# Tuning a minibinder against a SET domain-containing protein

The target was a SET domain-containing protein from Hyphomicrobiales, possibly a single domain of it: MLLVDTYLDKSSIQGIGVFARNRIPKGTLIWKLDPRFDRRIPVDTYESQTGPVKSYLDRYSYPDRHDPSYIVFEADDARYMNHDDDPNCDVSSPDETYALRDIAPGEELTCNYNHFFENGFDFLGDRHP

The starting design was an 86-residue minibinder: SFPDMKVRFSIGENKHGKDFLILIIRKGGKAQPIFVPAEVYRDKDGRLVIDVYIKRKSKNYELVREALKVLQREYGDEIIFRLHRR

The site combined helices and loops. The binder's strands lay against the target's nonpolar Val43, Tyr46 and Pro63, with binder arginines pairing with acidic Asp44 and Glu47. Binder Lys15 reached toward the backbone of target Arg79 and Met81, while other side chains met the target loop running from Phe117 onward.

All structures and binding outcomes here were computed, not measured. Each trial introduced mutations into the current lead, the best binder up to that point.

## 1. K18H and V36L

For K18H with V36L, the predicted call was essentially no change in binding, and neither was kept. Binder position 18 only grazed the target with either side chain. Binder Leu36 reached target Asn119, but packing against target Val43 was lost elsewhere, perhaps offsetting the gain.

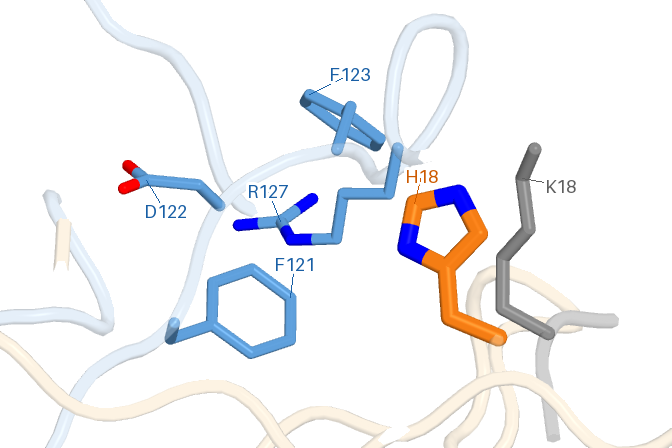
K18H near target Phe121 and Arg127, with the old side chain gray, the new one orange and target residues blue. Dashes in these pictures mark polar contacts in a single prediction; the discussion ignores those that don't recur across predictions.

## 2. P37K and R86Q

P37K with R86Q greatly destabilized the modelled complex, and both were discarded. Binder Pro37 had rested on target Phe121 and Asp122, and binder Arg86 had formed a salt bridge with target Asp126. The variant could not be placed reliably, leaving either mutation a possible cause.

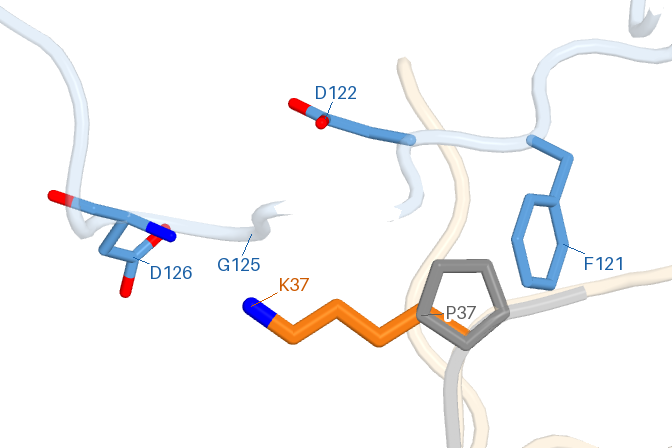
P37K overlaid on the earlier design's pose, near target Phe121 and Asp122.

## 3. R8T

Once R8T was introduced, the predicted interaction persisted almost unaltered, so the current lead stayed. Binder Arg8's packing and salt bridge with target Glu47 gave way to a hydrogen bond from threonine. A small polar partner apparently sufficed there.

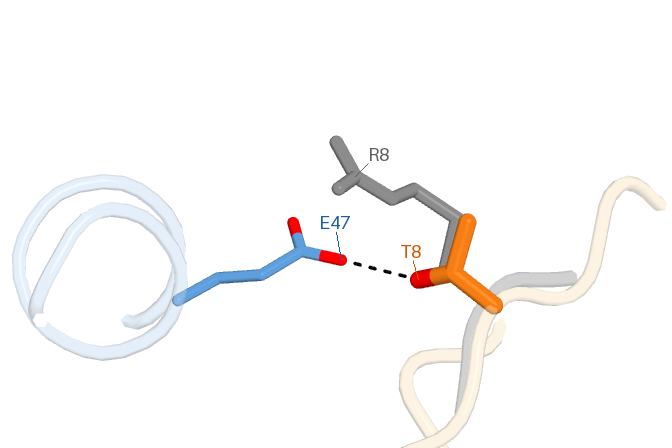
R8T beside target Glu47.

## 4. F35M and K59E

The computed effect of F35M with K59E was highly unfavorable for binding, and the pair was dropped. Binder Phe35 had nestled against target Pro63, Phe117 and Phe121, while binder Lys59 had paired with target Glu118. No dependable pose emerged. Removing an aromatic ring and bringing like charges together were both plausible costs.

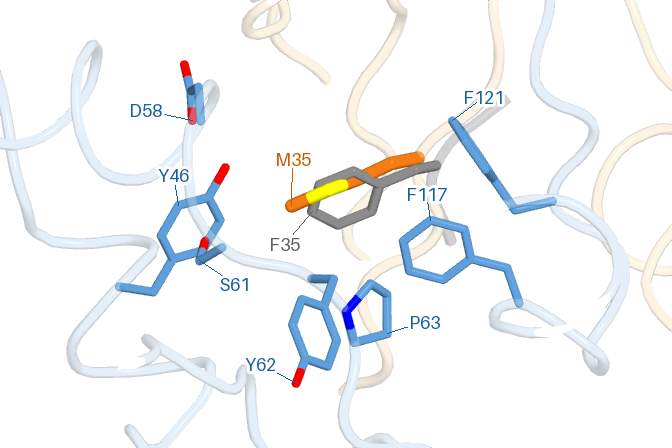
F35M among target Pro63, Phe117 and Phe121.

## 5. N60Q

With N60Q, the binder was expected to bind more avidly, and it became the current lead. Binder Gln60 retained a hydrogen bond to target Asn119 and, one methylene longer, packed against target Glu118.

The backbone of binder Phe35 also gained a hydrogen bond to target Asn119, while binder Pro37 left target Phe121 and Asp122. The benefit may therefore have come from a broader resettling of this target loop.

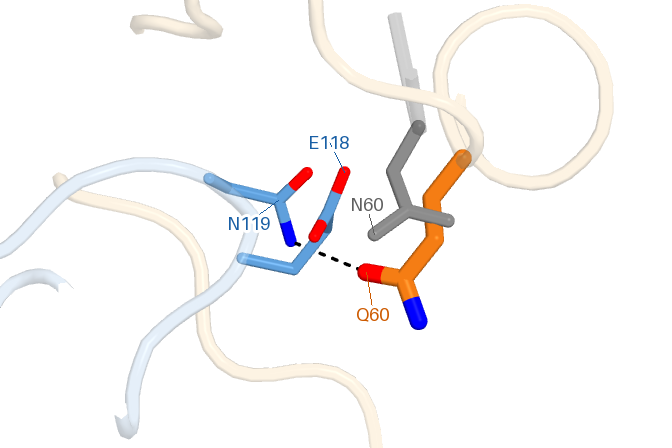
N60Q beside target Glu118 and Asn119.

## 6. I22W and P33D

For I22W with P33D, the prediction was sharply reduced binding, and neither was retained. Binder Ile22 and Pro33 had covered target Tyr46 and Val43, respectively. The new arrangement was uncertain, but tryptophan may have crowded this nonpolar patch, and aspartate's charge would have been costly to bury.

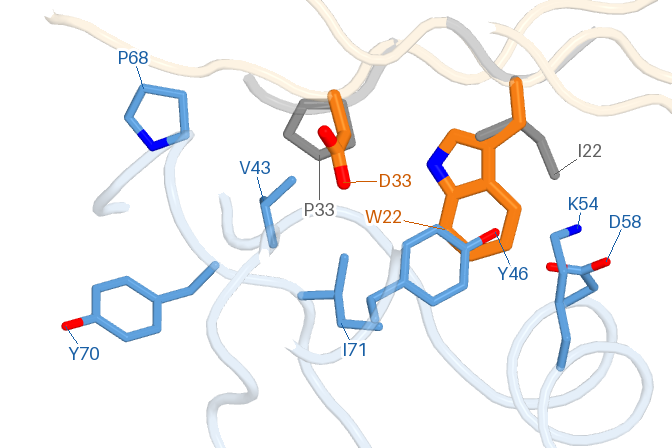
P33D and I22W overlaid on the earlier design's pose, near target Val43 and Tyr46.

## 7. P33V, V70I and H84Y

Together, P33V, V70I and H84Y stabilized the modelled complex, and all were carried forward. Binder Val33 kept proline's contact with target Val43, added target Pro63, and formed a backbone-to-backbone hydrogen bond with target Pro68.

Unlike proline, valine has a backbone NH to donate, and it suits strands. That offered a plausible explanation, especially as binder positions 70 and 84 made no lasting target contact, but no mutation was tested alone.

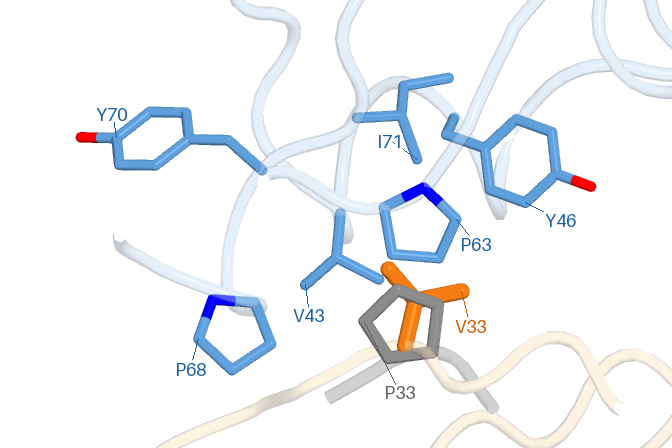
P33V among target Val43, Pro63 and Pro68.

## 8. F35L, K55Q and Q60W

Once F35L, K55Q and Q60W were introduced, the predicted interaction weakened, and the set was rejected. Binder Leu35 still met target Pro63 but lacked phenylalanine's contacts with target Tyr46 and Tyr62. Binder Gln55 lost lysine's hydrogen bond to the target's Asn114 backbone, and binder Trp60 hydrogen-bonded to target Glu118 instead of Asn119. Reduced aromatic packing or altered polar contacts could have been responsible.

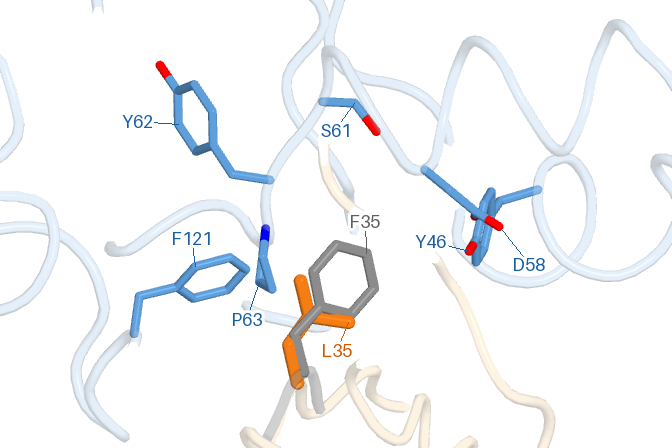
F35L among target Tyr46, Tyr62 and Pro63.

## 9. K18H and A31P

K18H with A31P had a strongly unfavorable effect on computed binding and was set aside. Binder Lys18 had leaned on target Phe123, while binder Ala31 had only skimmed target Val43, Pro68 and Ser69. The variant found no convincing placement. Proline may have distorted the binder's third strand, which carried much of the interface.

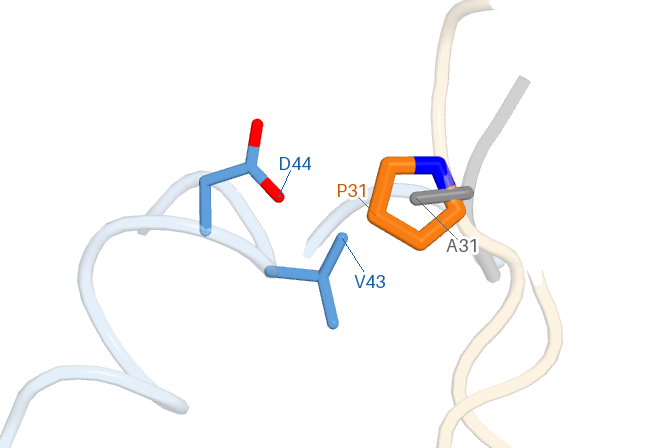
A31P overlaid on the earlier design's pose, near target Val43 and Asp44.

## 10. Y53F and Q60N

With Y53F and Q60N, the binder was predicted to bind much as before, so the current lead stood. Binder position 53 had no persistent target contact either way. Binder Asn60 kept the hydrogen bond to target Asn119 but lost the packing on Glu118. Glutamine's earlier advantage thus seemed to depend on the surrounding sequence.

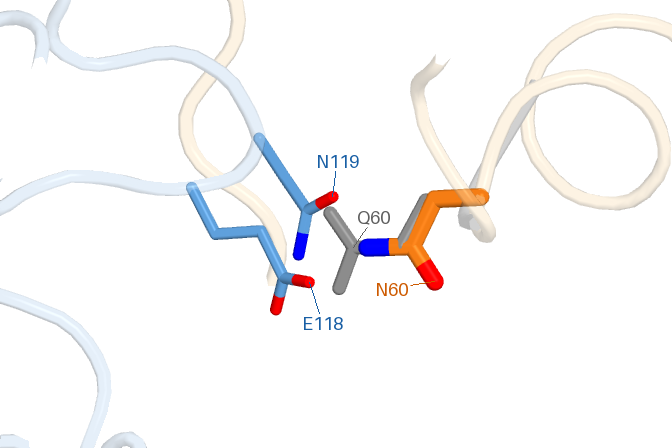
Q60N beside target Glu118 and Asn119.

## 11. K18H

For K18H alone, the predicted call was little change, and it was not adopted. Binder position 18 switched from target Phe123 to Phe121, while binder Glu39 picked up Phe123. This tolerance pointed to A31P as the main problem in trial 9.

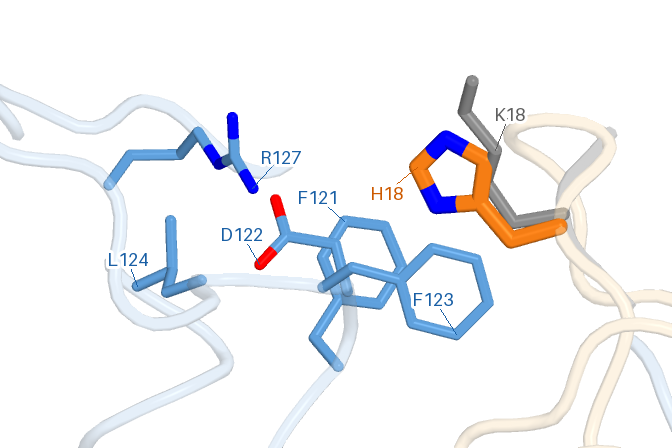
K18H near target Phe121 and Phe123.

## 12. K15L, K18S and E39L

K15L, K18S and E39L destabilized the modelled complex and were not kept. Binder Lys15 had hydrogen-bonded to target Tyr113 and the backbone of Arg79 and Met81. Leucine, whose side chain cannot donate hydrogen bonds, merely packed against Tyr113.

Binder Ser18 lost the packing on target Phe123, while binder Leu39 gained target Leu124 and Arg127. Losing Lys15's polar network was a likely cost, though it was not isolated.

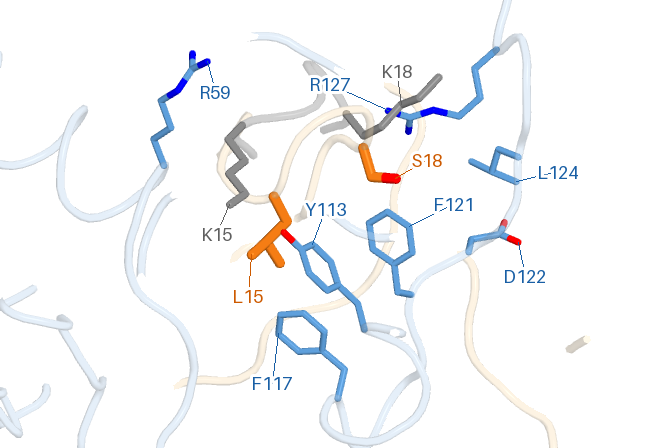
K15L and K18S near target Arg59, Tyr113 and Phe121.

## 13. I24F and E39R

Once I24F and E39R were introduced, the predicted interaction strengthened, and both joined the current lead. Binder Phe24 kept isoleucine's contacts with target Val43 and Glu47 and added Tyr46, which binder Val33 now also touched. Binder position 39 remained peripheral. Fuller coverage of the target helix by an aromatic ring may have helped, although the charge reversal could also have contributed.

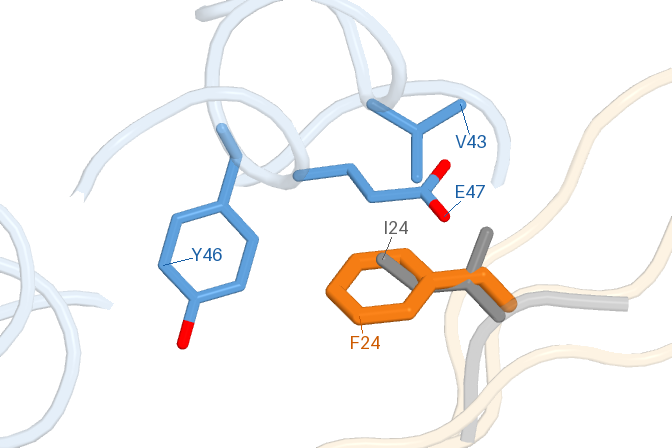
I24F beside target Val43, Tyr46 and Glu47.

## 14. G12Y and R86I

The computed effect of G12Y with R86I was severely unfavorable, and both were abandoned. Where the old residues had hardly made contact, binder Tyr12 now met target Asp58 and binder Ile86 met target Phe123.

However, binder Ile11, Asn14 and Lys15 lost interactions with target Lys54, Phe121 and Tyr80, respectively. Replacing glycine with a bulky ring may have displaced this stretch of the binder.

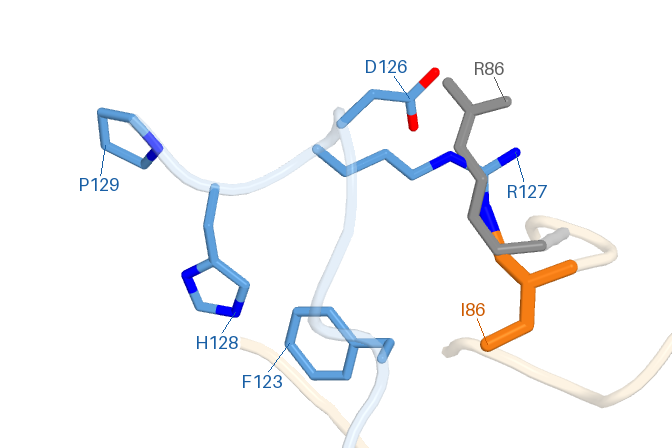
R86I near target Phe123 and Arg127.

## 15. Q32H and R86Q

With Q32H and R86Q, the binder was expected to bind about as well as before, and neither was taken up. Binder His32 preserved the packing on target Pro68, and binder Gln86 reached target Phe123. This cast suspicion on P37K in trial 2, although binder Arg86 had then held a salt bridge that the current lead lacked.

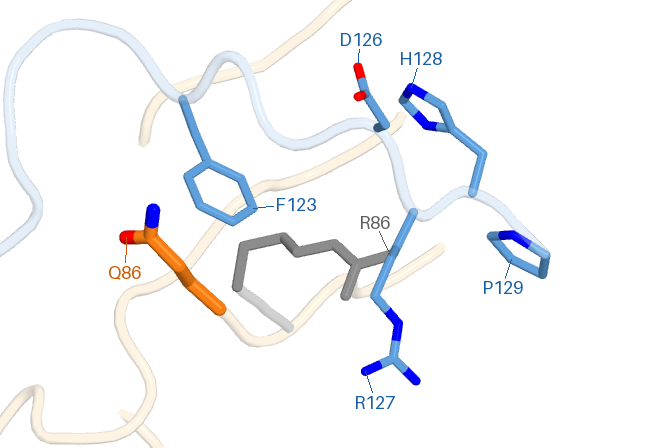
R86Q near target Phe123 and Arg127.

## 16. A31W and R86H

For A31W with R86H, the prediction was greatly reduced binding, and the current lead remained. Both original residues had only brushed the target, and the variant gave no trustworthy pose to explain the drop. Tryptophan may have been too large for the space beside target Val43.

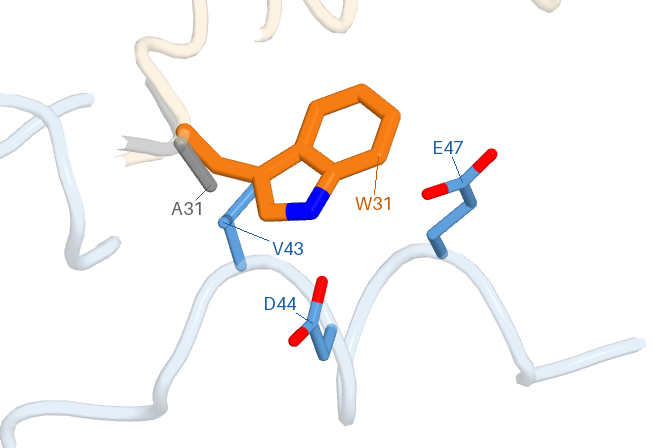
A31W overlaid on the earlier design's pose, near target Val43, Asp44 and Glu47.

## The final design

The best design came from trial 13 and carried I24F, P33V, E39R, N60Q, V70I and H84Y. It had a confidently modelled interface and far better predicted binding than the start.

Its sequence was: SFPDMKVRFSIGENKHGKDFLILFIRKGGKAQVIFVPARVYRDKDGRLVIDVYIKRKSKQYELVREALKILQREYGDEIIFRLYRR

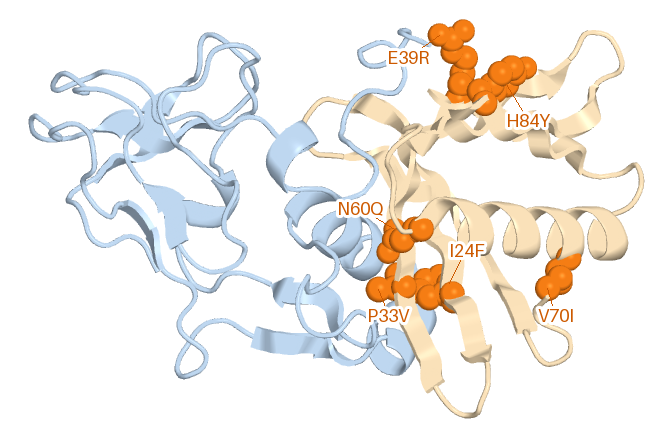
The final complex, with the target pale blue, the binder pale orange and side chains that differed from the start as orange spheres.

## What this target wants from a binder

The predictions favored a nonpolar strand surface over target Val43, Tyr46, Tyr62 and Pro63. The binder supplied it with aromatic rings at positions 24 and 35 and compact branched side chains at 22 and 33. Backbone hydrogen bonds tied binder Val33 to target Pro68 and binder Phe35 to target Asn119.

Around that core, the favored design had polar contacts. Binder Lys15 engaged the target backbone from Arg79 to Met81, binder Arg26 paired with target Asp44 and Glu47, and an amide at binder position 60 bonded to target Asn119. Binder position 8 accepted arginine or threonine, and 18 accepted lysine or histidine.

The predictions disfavored variants with proline or tryptophan at binder position 31, bulky rings at 12 or 22, charge at 33 or 37, a nonaromatic residue at 35, leucine at 15, or glutamate at 59. Each came with other mutations, so these remained inferred risks.